The target was a protein from Candidatus Saccharibacteria that contains a trigger factor C-terminal domain. Its binding site was a broad, mostly helical surface, with hydrophobic patches bordered by many acidic side chains.

Target sequence: MIKVDERFLAEVGLQNLPEPQKEALVAEIQVELENRVGEKMSEGMTPEQLEEFDGIMRKDRNVMIRFLSKLGDYRQDEIYQKLLQKYNVTEGTLEILGEYLSVKWIQLNRPDYAKVAQDIESEFKQEIIRSHDEIIEVLRQAEAQETATEPMPISV

Starting design, an 88-residue minibinder: MDEVSEKKVQEIRKLHLKRYIKSQYRKNGTPEEVKEMEKNIDKIVEEKFGDPEYMKKYEKKVKKWRKMGKVVKKELNDEVFKEYAFKN

The binder's third helix lay against target residues including Met41, Phe53, Ile106 and Tyr113. Its first helix ran past the target's Glu28, Glu32 and Glu39, and its C-terminal loop reached the target's Ile79, Lys82 and Leu83. Every structure and every effect on binding described here came from computation, and none was measured in an experiment. Each mutant was made from the running best, initially the starting design, and compared with it.

## Mutant 1: Gly69Lys and Val72Glu

The pair Gly69Lys and Val72Glu, in the third helix, was strongly disfavored by the calculation. Val72 had nestled among the target's Val37, Met41, Ile106 and Tyr113, while Gly69 had grazed the target's Ile2, Glu34, Val37 and Gly38. The mutant could not be placed reliably on the target, so its contacts were unknown. A carboxylate in a hydrophobic pocket and a long side chain crowded into a glycine's space were both plausible causes, but their effects could not be separated. Both mutations were discarded.

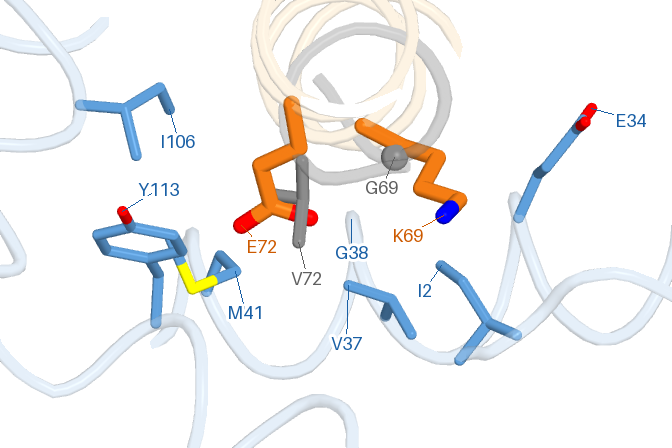
Gly69Lys and Val72Glu laid onto the earlier design's pose, with old side chains gray, new ones orange, and target residues including Val37, Met41, Ile106 and Tyr113 blue. These views use one predicted model apiece and draw its polar contacts as dashes; some don't hold up in repeat predictions, and the text doesn't count them.

## Mutant 2: Lys73Met

Lys73Met, also in the third helix, left predicted binding essentially unchanged. The lysine had rested against the target's Ile2, Gln30 and Glu34, forming a salt bridge with the last. Methionine kept only the Ile2 contact. Elsewhere, the binder lost contacts with target Met1, while its gains included a hydrogen bond from its Glu75 to target Gln107. These shifts may have balanced out, and the mutation was not kept.

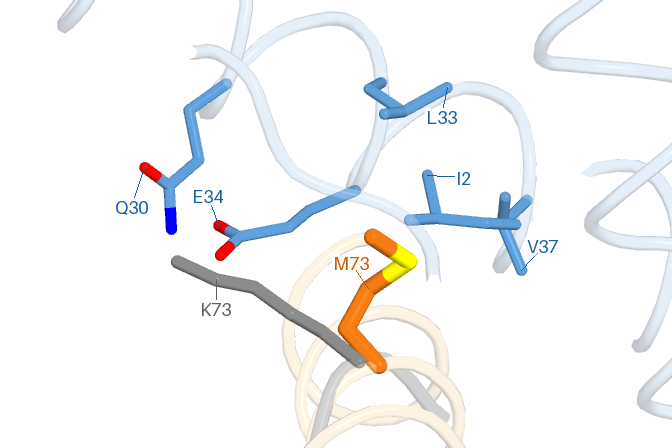
Lys73Met with target residues Ile2, Gln30, Leu33, Glu34 and Val37.

## Mutant 3: Lys73Ile

With Lys73Ile, the modelled interface neither improved nor deteriorated. The branched side chain lay against the target's Leu33 and Glu34, exchanging the salt bridge for nonpolar contact. Salt bridges near solvent often contribute little, because both charges are well hydrated when apart, and that may have applied here. The starting design remained the running best.

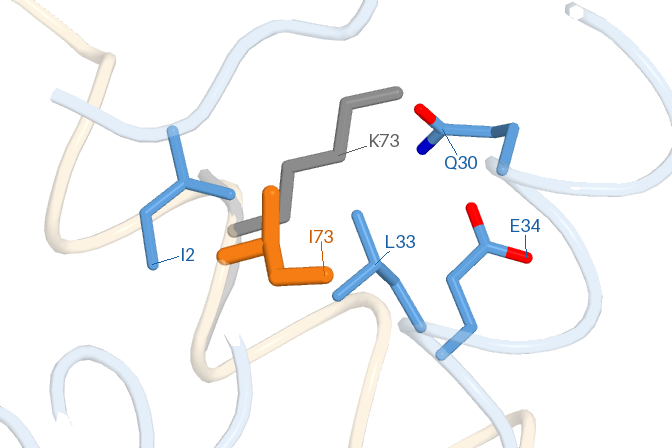
Lys73Ile beside the target's Ile2, Gln30, Leu33 and Glu34.

## Mutant 4: Met68Tyr

The calculation was indifferent to Met68Tyr in the third helix. Methionine had occupied a hydrophobic pocket formed by the target's Met41, Met45, Phe53, Trp105 and Ile106. Tyrosine still touched Phe53 but otherwise lay against the target's Gly38, Ser42, Leu50 and Asp54, forming a hydrogen bond with the aspartate. The rigid ring apparently found a different seat of similar value, and methionine was retained.

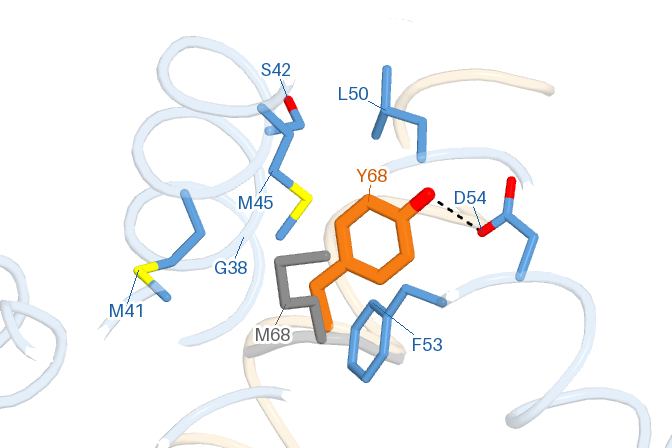
Met68Tyr among target residues including Met41, Ser42, Phe53 and Asp54.

## Mutant 5: Glu75Ala and Asn77Asp

A mutant carrying Glu75Ala and Asn77Asp, at the end of the third helix, was predicted to bind about as tightly as the running best. Alanine still touched target Tyr113 but lost glutamate's hydrogen bond to it, along with the contacts to target Val103 and Ile106. Asp77 preserved asparagine's hydrogen bond to the backbone of target Met1. The binder's Lys74 now reached Val103, perhaps making up part of the loss. Neither mutation was carried forward.

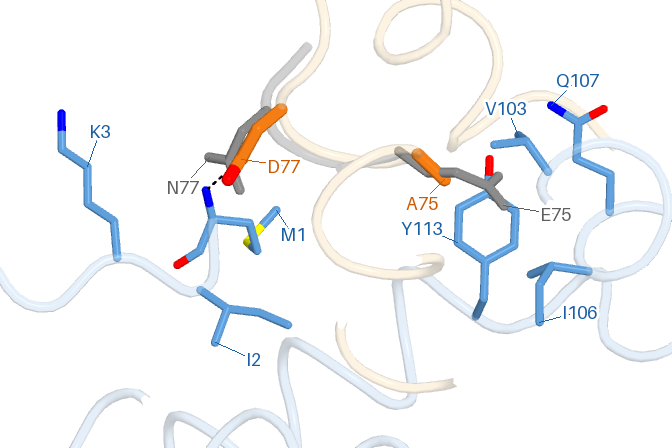
Glu75Ala and Asn77Asp with target residues including Met1, Val103, Ile106 and Tyr113.

## Mutant 6: Lys73Ala and Glu83Asn

Combining Lys73Ala with Glu83Asn, in the C-terminal loop, made no appreciable difference to computed binding. Ala73 touched only target Ile2. Asn83 gave up a salt bridge to target Lys82 and made no lasting contact, but the change also removed a negative charge from beside target Glu78. Lost attraction and relieved repulsion may have cancelled, and the pair was set aside.

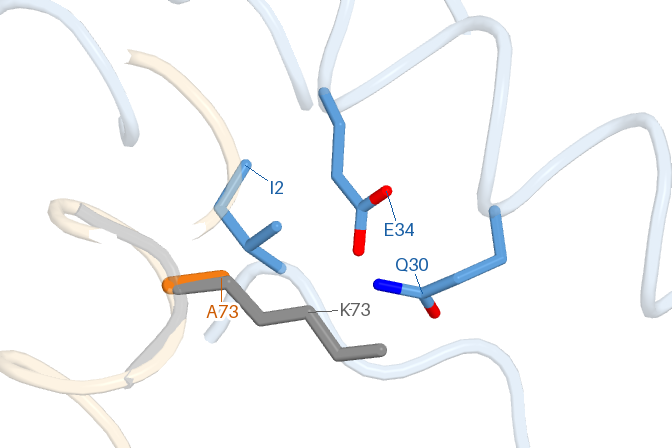
Lys73Ala near the target's Ile2, Gln30 and Glu34.

## Mutant 7: Val62Leu

Val62Leu, earlier in the third helix, was predicted to strengthen binding. Valine had only brushed target Asn35, whereas the longer leucine settled against it. The extra reach probably closed a small gap, and leucine's greater preference for helices may have helped too. This mutant became the running best.

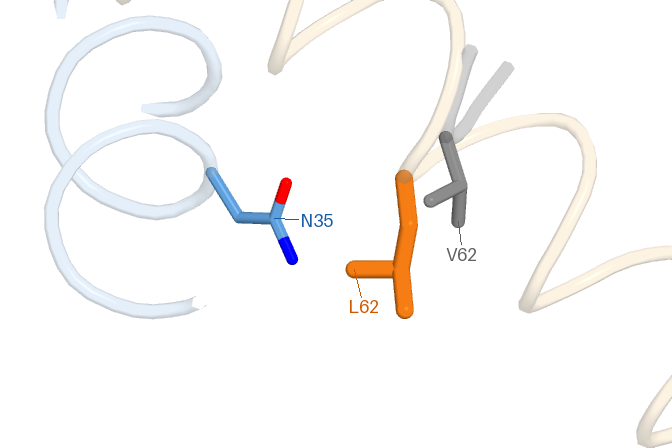
Val62Leu next to target Asn35.

## Mutant 8: Leu15Met and His16Phe

With Leu15Met and His16Phe in the first helix, the modelled interface improved. In the running best, His16 had lain against the target's Glu32 and Phe124. Phenylalanine kept those neighbors and added the target's Glu28 and Ile29. Met15 lost leucine's contact with target Glu127 and only skimmed target Ser131. Broader burial of a nonpolar ring was a plausible explanation, although neither mutation was tried alone. Both were carried forward.

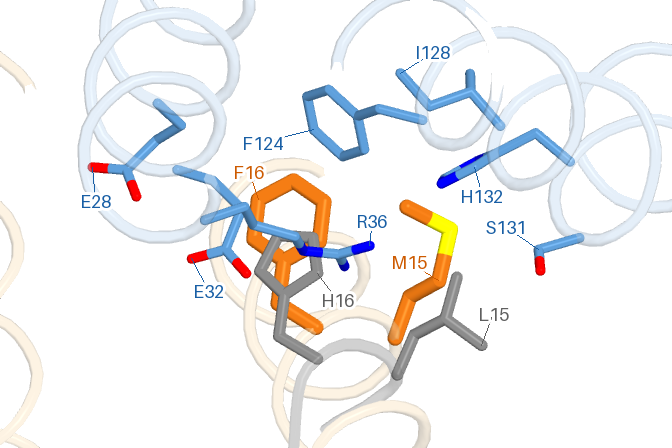
Leu15Met and His16Phe with target residues including Glu28, Glu32, Phe124 and Ser131.

## Mutant 9: Lys67Ser

Lys67Ser, in the third helix, was neither favored nor disfavored by the calculation. The lysine had formed a salt bridge with target Asp54, while serine made only glancing contact with the target's Phe53 and Met57. The binder's Lys64 took over the pairing with Asp54, which may have cushioned the change, although a distant bridge between binder Lys27 and target Glu43 was lost. Lys67 stayed.

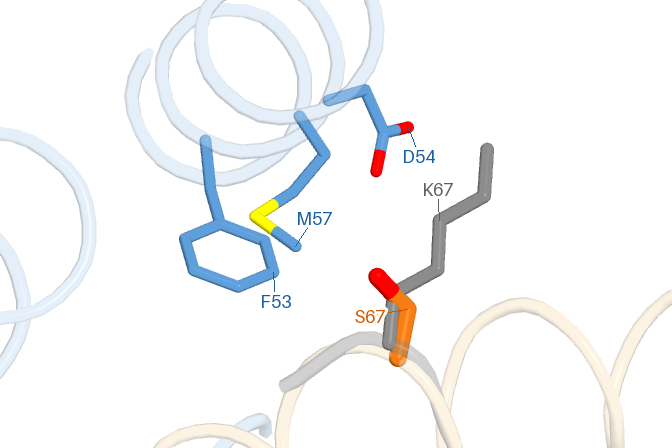
Lys67Ser facing the target's Phe53, Asp54 and Met57.

## Mutant 10: Tyr84Arg

After Tyr84Arg in the C-terminal loop, predicted binding was much the same. Tyrosine had formed hydrogen bonds with the target's Glu78 and Lys82 and leaned on target Ile79. Arginine kept only the Ile79 contact and, despite its charge, formed no salt bridge with Glu78. The hydrogen bonds seemed to offer little net benefit, and the running best was unchanged.

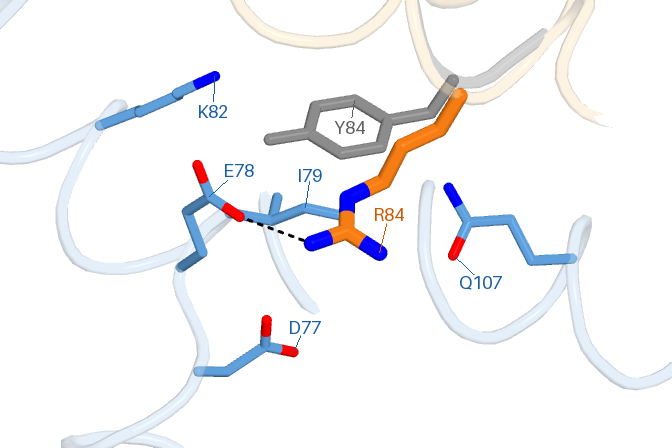
Tyr84Arg with target residues including Glu78, Ile79 and Lys82.

## Mutant 11: Trp65Phe

The third-helix mutant Trp65Phe was no more or less likely to bind, by the model. Phenylalanine covered the target's Asn35, Gly38 and Glu39, as tryptophan had, and also reached target Ser42. A glycine leaves a shallow hollow on a helix, and either flat ring appeared able to cover this one. The mutation was not adopted.

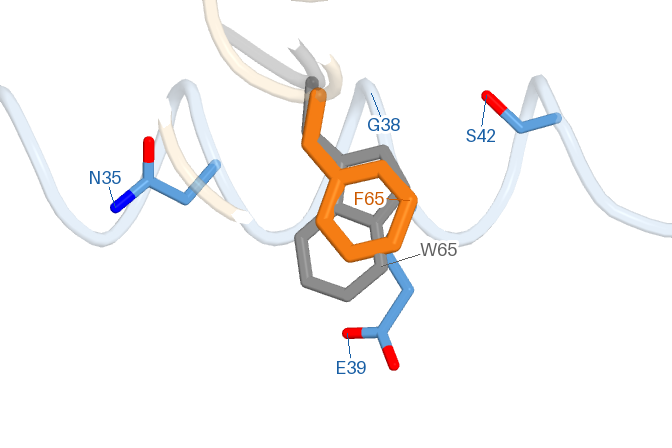
Trp65Phe against the target's Asn35, Gly38, Glu39 and Ser42.

## Mutant 12: Lys8Phe

With Lys8Phe in its first helix, the binder was predicted to bind more tightly. Lysine had touched only target Leu139. Phenylalanine fitted among the target's Gln21, Leu25, Ile135, Val138 and Leu139, a largely hydrophobic patch that probably suited a ring better than a charged amine.

Neighboring contacts shifted as well. Binder Val4 met target Ala142, binder Ile12 met target Ile135, and binder Ser5 formed a hydrogen bond with target Gln21, though binder Phe16 lost touch with target Ile29. This end of the helix seemed to sit more snugly, and Lys8Phe joined the running best.

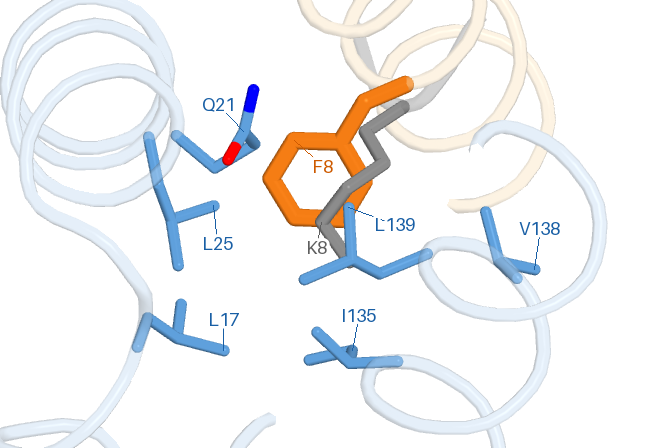
Lys8Phe among target residues including Gln21, Leu25, Ile135, Val138 and Leu139.

## Mutant 13: Arg13His and Val80Asp

Arg13His in the first helix and Val80Asp in the C-terminal loop together had no clear effect on predicted binding. Histidine replaced arginine's salt bridge to target Glu28 with a hydrogen bond. Aspartate exchanged valine's nonpolar contacts with the target's Lys82, Leu83 and Lys86 for a salt bridge to Lys86. Each position traded one reasonable interaction for another, which may explain the tie. Neither change was kept.

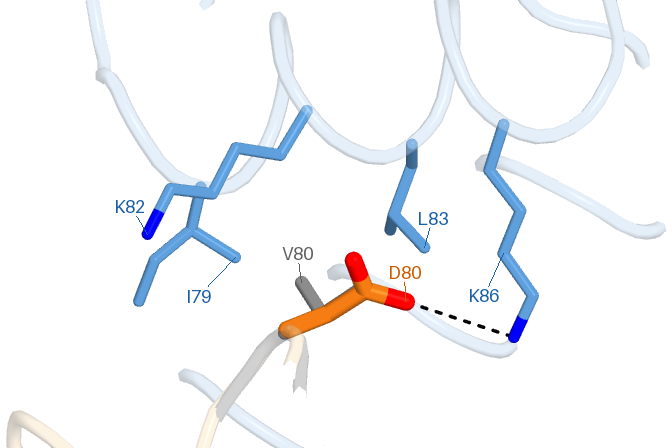
Val80Asp with the target's Ile79, Lys82, Leu83 and Lys86.

## Mutant 14: Val4Lys

Val4Lys, near the start of the first helix, left the modelled interface about as good as before. Like valine, lysine lay against the target's Ala142, Glu143 and Glu146. It added a salt bridge to Glu146, and the binder's Glu3 no longer sat near that like charge. These changes looked helpful, but water may have screened them at the edge of the site. Valine remained in place.

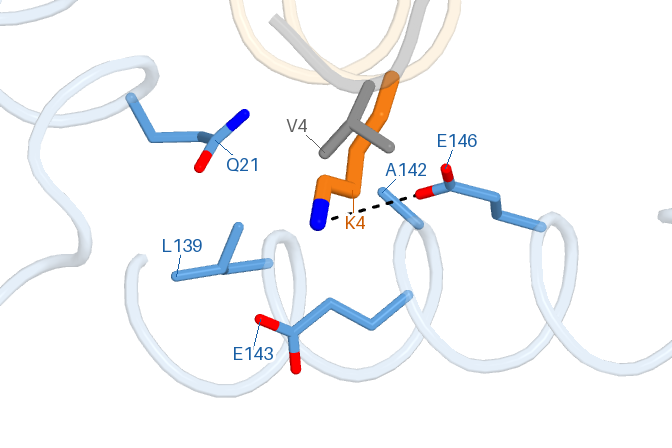
Val4Lys beside target residues including Ala142, Glu143 and Glu146.

## Mutant 15: Glu75Tyr

Glu75Tyr was predicted neither to strengthen nor to weaken binding. Glutamate had touched the target's Val103, Ile106 and Tyr113, with hydrogen bonds to target Gln107 and Tyr113. Tyrosine instead lay on the target's Ser102 and Val103, with hydrogen bonds to Ser102 and the backbone of target Glu99. The binder's Met68 and Val71 lost some contacts, so the ring may have gained ground at their expense. It was not carried forward.

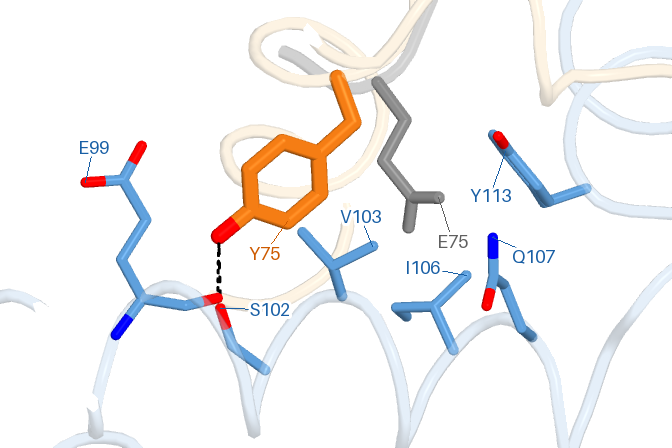
Glu75Tyr with target residues including Glu99, Ser102, Val103 and Tyr113.

## Mutant 16: Ile12Tyr and Arg13Lys

The first-helix pair Ile12Tyr and Arg13Lys came out level with the running best in the calculation. Tyrosine retained isoleucine's contacts with the target's Leu25 and Ile135 and added a hydrogen bond to target His132. Lysine preserved the salt bridge to target Glu28. Nearby binder residues gained contacts, but the binder's Val4 came away from the target's Ala142, Glu143 and Glu146, possibly offsetting the gains. The pair was dropped.

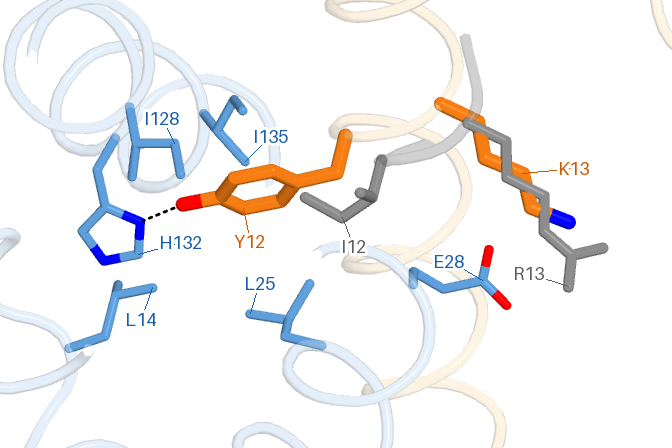
Ile12Tyr and Arg13Lys near target residues including Leu25, Glu28, His132 and Ile135.

## Mutant 17: Tyr84Ser

Predicted binding held steady with Tyr84Ser. Serine still touched target Ile79 but lost the hydrogen bonds to the target's Glu78 and Lys82. As with arginine at this position, the binder's Glu83 no longer sat close to Glu78, which may have compensated. The position seemed tolerant of very different sizes, and tyrosine was left there.

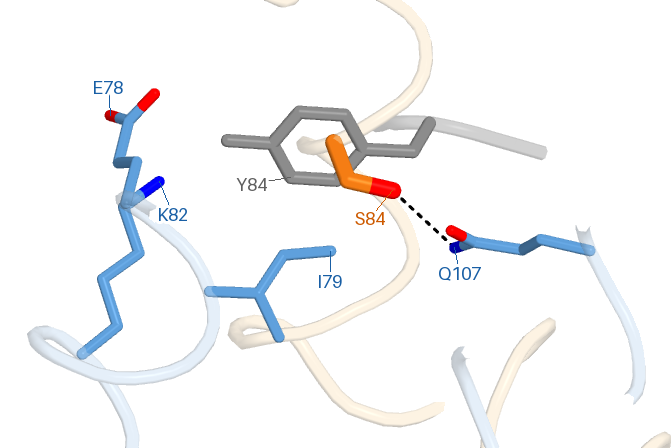
Tyr84Ser with the target's Glu78, Ile79, Lys82 and Gln107.

## Mutant 18: Lys67Ala

By the model, Lys67Ala left the design about equally likely to bind. Alanine scarcely reached the target's Phe53 and Met57, and the binder's Lys64 again inherited the salt bridge to target Asp54. Binder Lys27 lost its bridge to target Glu43, and binder Lys73 lost its packing against target Glu34, without evident cost. The result echoed serine's and suggested that a neighboring lysine could stand in for Lys67. The mutation was not kept.

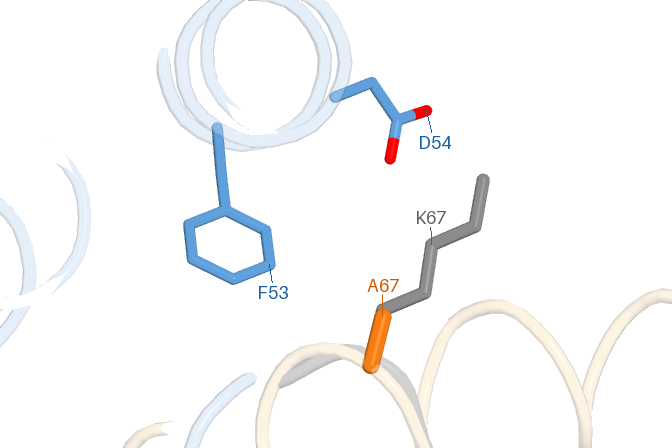
Lys67Ala facing the target's Phe53 and Asp54.

## The final design

The overall best design was mutant 12, which carried Lys8Phe, Leu15Met, His16Phe and Val62Leu. It was predicted to bind far more tightly than the starting design, and its interface was modelled with confidence.

Final sequence: MDEVSEKFVQEIRKMFLKRYIKSQYRKNGTPEEVKEMEKNIDKIVEEKFGDPEYMKKYEKKLKKWRKMGKVVKKELNDEVFKEYAFKN

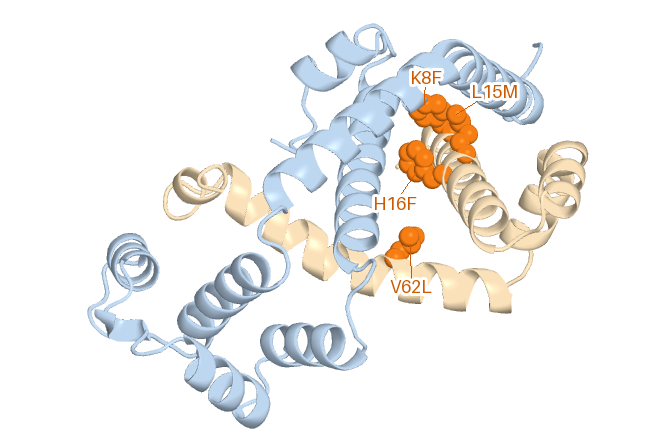
The whole final complex, with the target pale blue, the binder pale orange, and the side chains that differ from the start as orange spheres.

## What the target wanted from a binder

The predictions favored a hydrophobic center on the third helix, where the binder's Met68, Val71 and Val72 covered the target's Met41, Phe53 and Ile106. Position 68 also accepted tyrosine, position 65 took either tryptophan or phenylalanine, and position 62 did better with leucine than valine against target Asn35. In the loop, the binder's Phe81 lay among the target's Ile79, Leu83 and Val103, although it, like Val71, was never varied.

On the first helix, the predictions favored nonpolar side chains that reached the target's hydrophobic patches. The clearest case was phenylalanine at position 8, against the target's Leu25, Ile135, Val138 and Leu139. The binder's Met15 and Phe16 were favored as a pair, with the ring beside target Phe124.

Adding or removing salt bridges and hydrogen bonds at binder positions 4, 13, 67, 73, 75, 80, 83 and 84 made little computed difference. The change to avoid was placing charged side chains at positions 69 and 72 together. On this evidence, the predictions favored keeping position 69 small and position 72 hydrophobic, and extending nonpolar contact along the first and third helices.